Q: The target is a bacterial cupin type-2 domain-containing protein: MTEGAMRLQAMATLLMENDRVRVWRYDFEPGAETGWHVHGHEYVITTLTDCALVLELPDGERRESFIPSGSAYSRPKGTEHNVINGGPAPMSFVEVELKDA

The starting nanobody, numbered sequentially along the chain: QVQLQESGGGLEQAGDSLRLSCAASGLTLDILADGWFRQAPGKEREFVAYIRWSDGATYYTNSVKGRFTISRDNAKNTVYLQMNSLKPEDTAVYYCARAGRSRDSSSPEGDFYWGQGTQVTVSS

Folding the sequences together gives this model.
Amino acid sequence: MTEGAMRLQAMATLLMENDRVRVWRYDFEPGAETGWHVHGHEYVITTLTDCALVLELPDGERRESFIPSGSAYSRPKGTEHNVINGGPAPMSFVEVELKDA
Amino acid sequence: QVQLQESGGGLEQAGDSLRLSCAASGLTLDILADGWFRQAPGKEREFVAYIRWSDGATYYTNSVKGRFTISRDNAKNTVYLQMNSLKPEDTAVYYCARAGRSRDSSSPEGDFYWGQGTQVTVSS
Repeated sequence: MTEGAMRLQAMATLLMENDRVRVWRYDFEPGAETGWHVHGHEYVITTLTDCALVLELPDGERRESFIPSGSAYSRPKGTEHNVINGGPAPMSFVEVELKDA
Repeated sequence: QVQLQESGGGLEQAGDSLRLSCAASGLTLDILADGWFRQAPGKEREFVAYIRWSDGATYYTNSVKGRFTISRDNAKNTVYLQMNSLKPEDTAVYYCARAGRSRDSSSPEGDFYWGQGTQVTVSS
């Protein structure tokens, strides 16, 4: 089971959902990842900690970025990636999915 | 554009200390954090430590906690990594990095800017 490389997974916790939004909290130990996924909605991220991200993107591109705690930004529906905690400490953010009206 | 230059690398014995410096210049960014990464032969680059610009808070990867200290001198626009109790496992090219954001960006996301690297070799 634990021989060979095991990928650490982010913990996703559903915080609330209604007709307009679905809200998740993500918690990442260092090196943990969401796994490859495609977002079915436009979404907003609010960071609960500093987030030193490693993003795996289509076409094999890899990008590193830093987002301070207490920041917010949005991404469009159809965003496709794997999100990895590339930092030295646990990171967390909240994701608010915006449902089509 | 941001330019970063590391110095202070070298060959050390296990148990020795070494201080790396990173001088920054050419600044047109909102600075978010300064940090050190390292890349050992055959491995991916890994985060070692960073210091948050806004309040000076520091963070370290577990393998260096208690041995390495990151600090900054704002007057000199320089970041340091004090490395004590060196181990052979610390052998790597050390890169300083600055996370910064364009002042006209609507995104809070900062890009990393990298130095050229300095070699640290620790023999047993």

A: All structures and outcomes here are computational predictions, not laboratory measurements.

Q: Claim: the A99G design is a better predicted binder than the starting one. Agree or disagree?

A: Disagree; it is predicted to bind far worse. The binder's A99, in CDR3, rests against target F66. Glycine leaves no reliable binding pose, perhaps because it removes that methyl group and loosens the backbone.

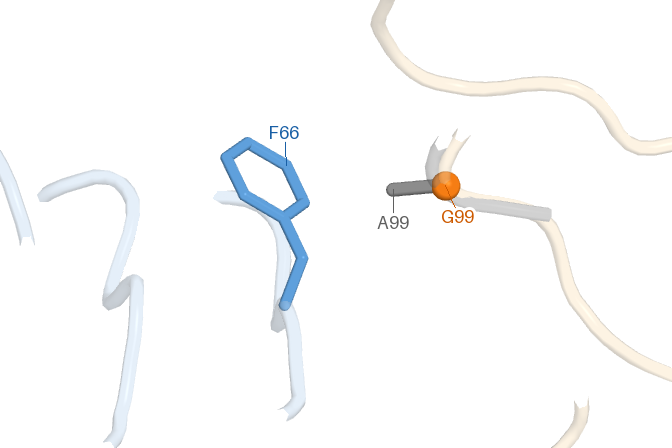
A99G laid onto the earlier pose beside target F66, with the old side chain gray, the new residue orange and the target blue. Here and below, any dashes link polar atoms that lie close in one sampled model; the description keeps to bonds found in a majority of the models.

Q: Does predicted binding rise after Y50F?

A: No, it falls sharply. The binder's Y50, in CDR2, hydrogen-bonds to target D50 and lies against F66 and P88. Phenylalanine keeps only F66, and two CDR3 contacts also go. The hydroxyl probably anchors the ring.

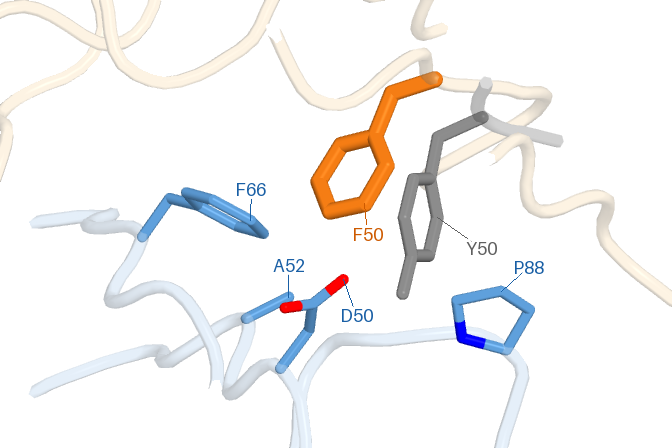
Y50F with target D50, A52, F66 and P88.

Q: Could A57S give the binder a tighter modelled hold?

A: Yes, a tighter hold is predicted. Neither residue at this CDR2 position touches the target consistently, and binder W114 loses its contact with target E64, so the contacts don't explain the gain. This design becomes the current lead.

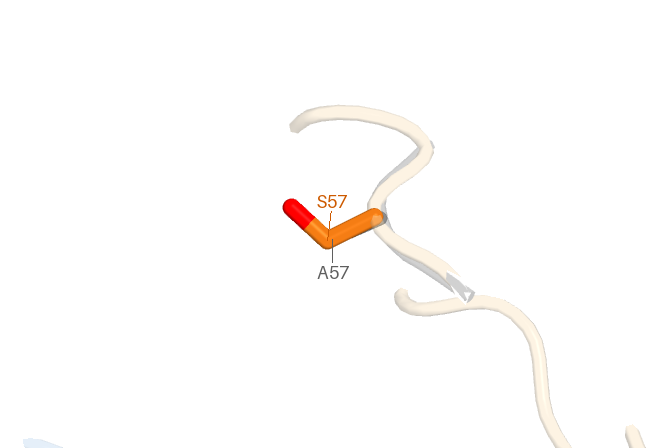
A57S, with no target residue close enough to draw.

Q: Is the A33I design a stronger binder?

A: Yes, it is predicted to be stronger. Both alanine and isoleucine at this CDR1 position meet target F66, but the larger hydrophobic side chain plausibly covers the ring better. The current lead now carries A33I+A57S.

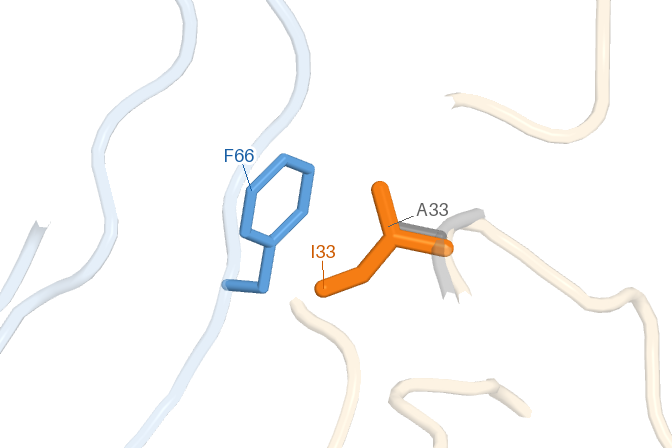
A33I beside target F66.

Q: Would L32V count as an affinity-maturing mutation?

A: No, it greatly erodes predicted affinity. The binder's L32, in CDR1, spans target F66 and P68, while the shorter valine reaches only P68. Binder E44 picks up target R62, but CDR3 loses a contact with S71 and a hydrogen bond to S65.

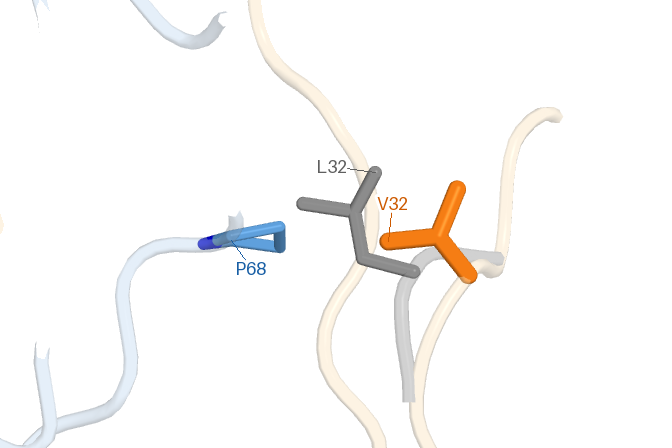
L32V beside target P68, with the old binder laid onto the new pose.

Q: Claim: L32W+P108N binds better than the current lead. Agree or disagree?

A: Disagree; the prediction is far worse. Tryptophan still covers target F66 and P68. In CDR3, however, proline touches target I67, S71 and Y73, and asparagine keeps only S71. Neighboring binder E109 loses target I67 and its hydrogen bond to S65, though two framework contacts appear. That casts suspicion on P108N, but neither mutation is tested alone.

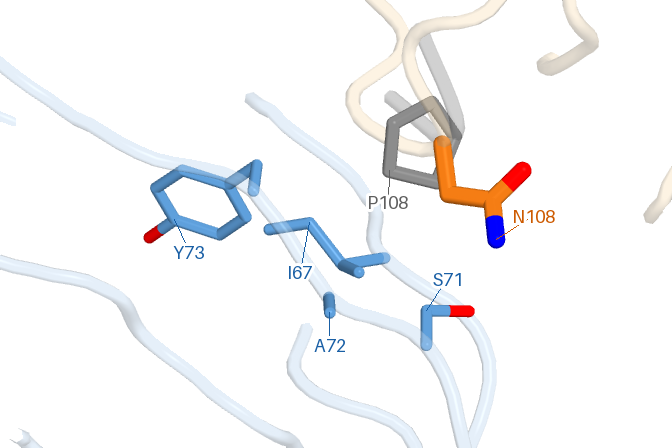
P108N with target I67, S71, A72 and Y73.

Q: Does binding rise after F112Y?

A: No, predicted binding stays about flat. The binder's F112, in CDR3, lies along target strand residues E64, S65 and F66. Tyrosine keeps the first two, so the hydroxyl seems tolerated without adding anything. The current lead keeps phenylalanine.

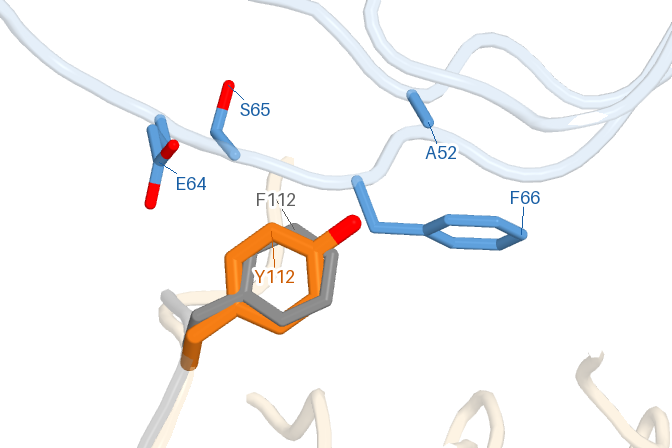
F112Y with target A52, E64, S65 and F66.

Q: Could I33L tighten the hold?

A: No, the modelled hold is looser. Both isomers touch target F66, so the contacts don't distinguish them. Isoleucine's branch near the backbone may simply fit this spot better.

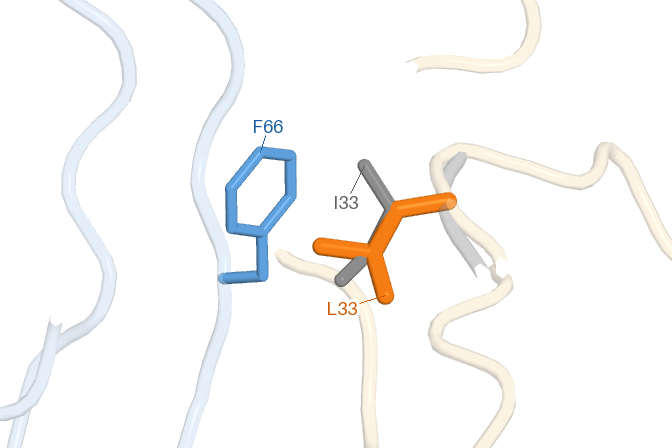
I33L beside target F66.

Q: Is the R52Y design a stronger binder?

A: No, it is predicted to be much weaker. The binder's R52, in CDR2, forms a salt bridge with target D50. Neutral tyrosine cannot, and no dependable pose emerges, suggesting that this charge pair helps position the binder.

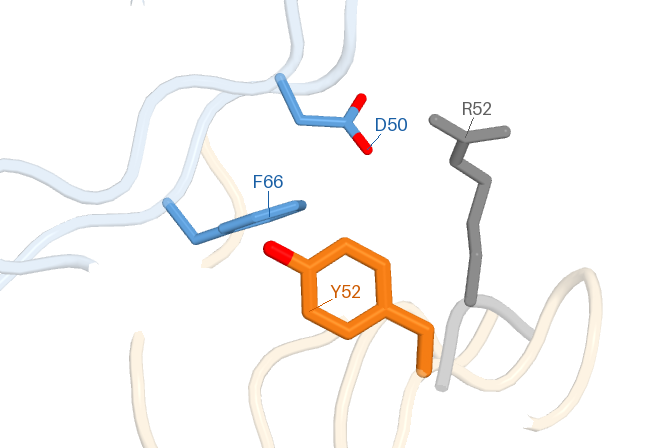
R52Y with target D50 and F66.

Q: Would Y59R mature affinity?

A: No, predicted affinity stays about level. This CDR2 tyrosine only grazes target D50 and P88, and arginine just brushes P88. With no salt bridge formed, the extra charge seems to offer little. The current lead is unchanged.

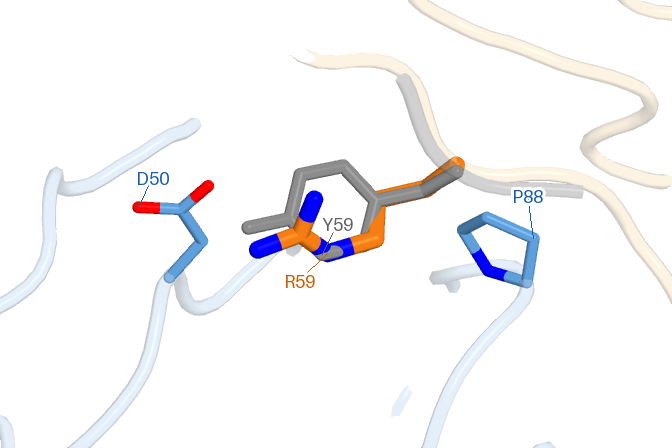
Y59R with target D50 and P88.

Q: Claim: P108K outbinds the current lead. Agree or disagree?

A: Disagree; it is computed to bind far worse. Lysine gives up proline's contacts with target I67, S71 and Y73 and merely skims F66 and P68. Binder E109 again loses its hydrogen bond to target S65. Proline's compact, rigid ring probably both fills this patch and sets up its neighbor.

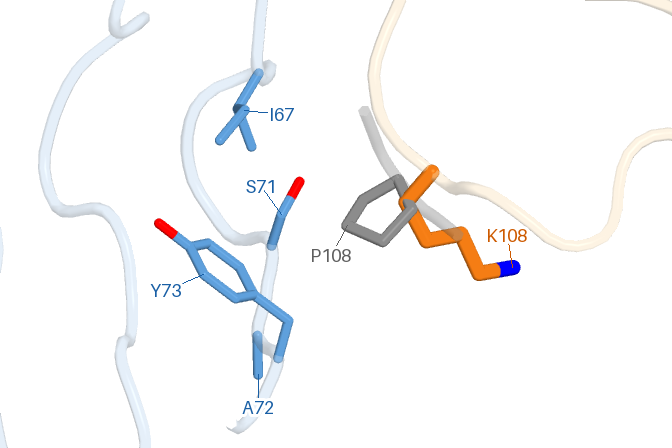
P108K with target I67, S71, A72 and Y73.

Q: Does binding rise after L32K?

A: No, predicted binding drops steeply. Leucine's packing against target F66 and P68 gives way to a model with no trustworthy pose. A charged side chain likely suits this nonpolar surface poorly.

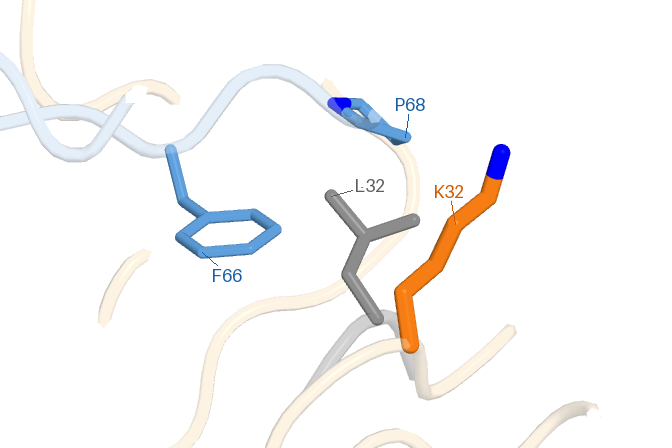
L32K laid onto the earlier pose, with target F66 and P68.

Q: Could G110S give a tighter hold?

A: No, the predicted hold is far looser. The binder's G110, in CDR3, makes a backbone-to-backbone hydrogen bond with target F66. Serine keeps it, so the contacts leave the drop unexplained. The loop may need a conformation or close approach that favors glycine.

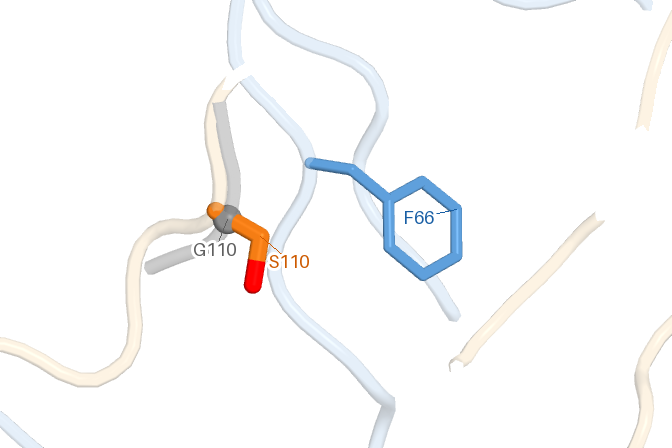
G110S beside target F66.

Q: Is the Y50N design a stronger binder?

A: No, it is much weaker in the prediction, with no convincing pose. Asparagine can hydrogen-bond, but it lacks tyrosine's reach toward target D50 and its ring for F66 and P88. Together with Y50F, this suggests that both ring and hydroxyl matter.

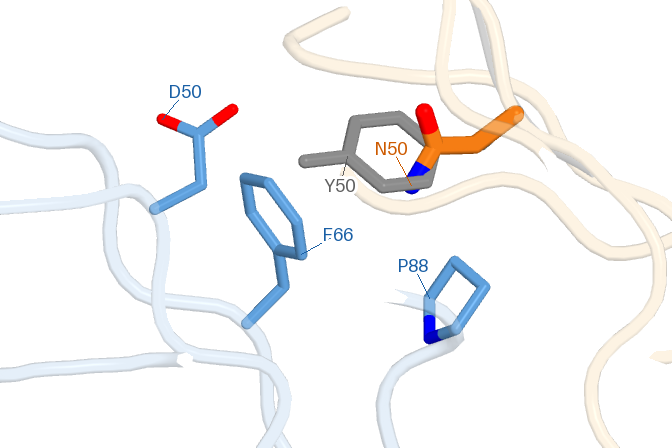
Y50N laid onto the earlier pose, with target D50, F66 and P88.

Q: Would L32V+R52G be affinity-maturing?

A: No, predicted affinity erodes badly, and the pose becomes uncertain. The pair shortens the side chain lying on target F66 and P68 and removes the arginine paired with target D50. L32V is already damaging alone, so glycine's share is unknown.

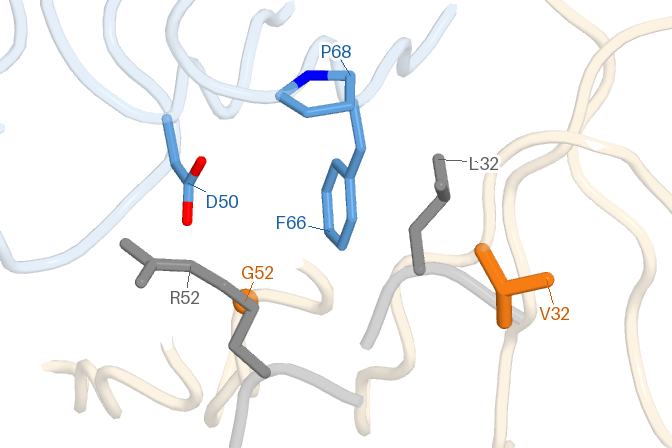
L32V+R52G with target D50, F66 and P68.

Q: Claim: P108R is a better binder than the current lead. Agree or disagree?

A: Disagree; it is expected to bind far worse. Arginine keeps target S71 but loses I67 and Y73, and binder E109's hydrogen bond to target S65 disappears. As with lysine, a long, flexible, charged side chain seems a poor substitute for proline.

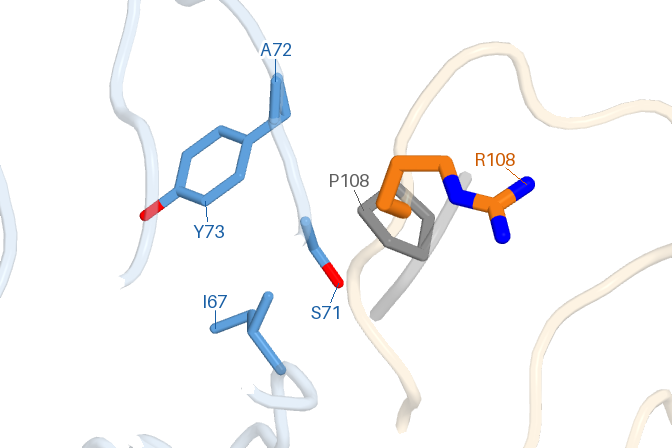
P108R with target I67, S71, A72 and Y73.

Q: Does binding rise after L32Y+S107D?

A: Yes, predicted binding rises. Tyrosine preserves leucine's contacts with target F66 and P68. In CDR3, serine has no lasting contact, whereas aspartate forms a salt bridge with target R75, and binder E109 adds packing against target R63. Aromatic packing and charge pairing could both help, though neither mutation is isolated. Both join the current lead.

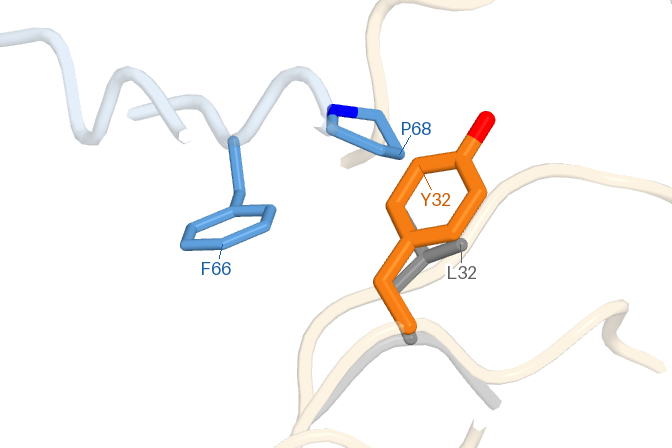
L32Y with target F66 and P68.

Q: Could Y32D+P108L tighten the hold?

A: No, the modelled hold is much looser. Aspartate still touches target F66 and P68, but puts a charge against nonpolar groups. Leucine keeps only Y73 of proline's three target partners. Binder E109 loses both packing and hydrogen bonding with target S65, although binder E44 gains target R62. Either mutation could be responsible.

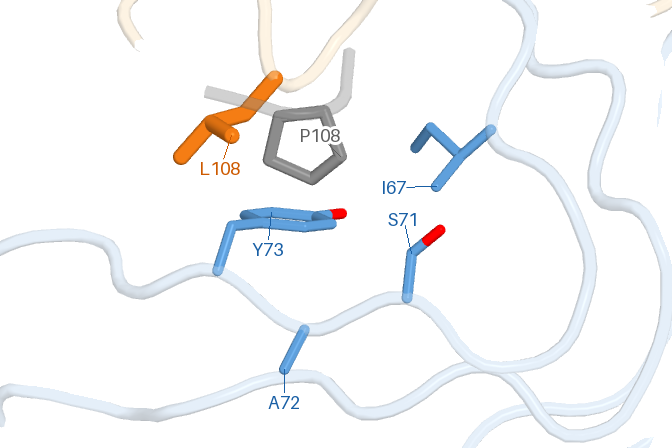
P108L with target I67, S71, A72 and Y73.

Q: Is the Y32E+R52V design a stronger binder?

A: No, it is predicted to be far weaker, with no well-supported pose. Glutamate replaces the ring lying on target F66 and P68, and valine cannot form arginine's salt bridge to target D50. Both plausibly hurt, but their effects can't be separated.

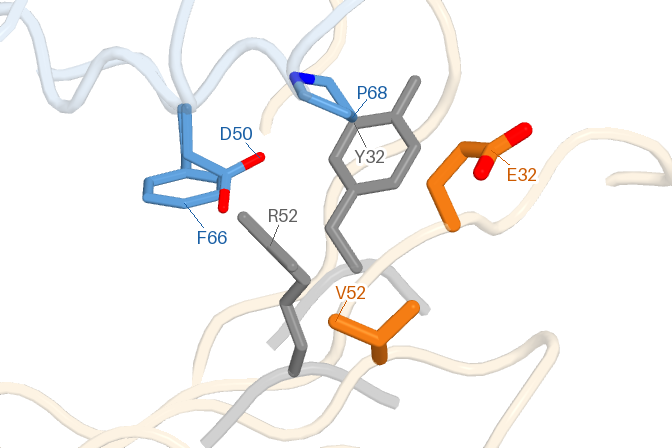
Y32E+R52V with target D50, F66 and P68.

Q: Which design is best overall?

A: The one carrying L32Y+A33I+A57S+S107D, which has a confidently modelled interface and is predicted to bind far better than the start: QVQLQESGGGLEQAGDSLRLSCAASGLTLDIYIDGWFRQAPGKEREFVAYIRWSDGSTYYTNSVKGRFTISRDNAKNTVYLQMNSLKPEDTAVYYCARAGRSRDSSDPEGDFYWGQGTQVTVSS

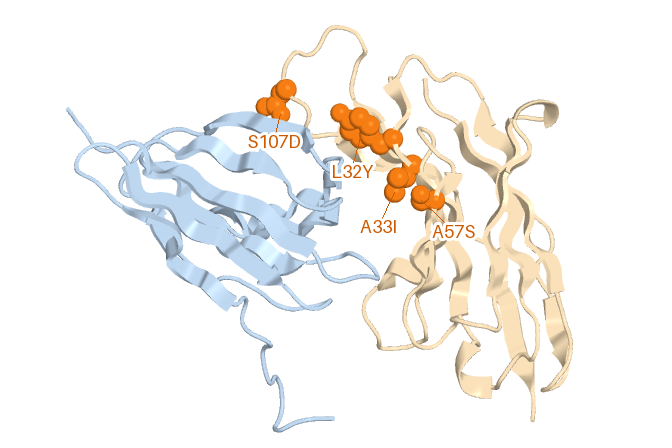
The final complex, target pale blue and binder pale orange, with side chains that differ from the start as orange spheres.

Q: What does this target want from a binder?

A: The predictions favor close nonpolar packing around target F66, supplied by binder Y32, I33, Y50, A99 and F112. Position 32 does best with leucine or tyrosine, reaching target P68 as well. Position 33 prefers isoleucine to alanine or leucine, and 112 accepts phenylalanine or tyrosine. At target D50, they favor the hydroxyl of binder Y50 and the positive charge of binder R52.

In CDR3, they favor P108 against target I67, S71 and Y73, and G110 for the backbone pairing with F66. Acidic binder residues meet the target's arginines in the final model: D107 with R75, E109 with R63 and R75, and D111 with R63. The framework adds salt bridges from E44 to target R62 and R45 to target E64, while F47 covers target A52, G87 and P88. Serine is favored at binder position 57, for reasons that remain unclear.

The predictions argue against valine or a charge at binder position 32, glycine at 99, and replacing Y50, R52, P108 or G110.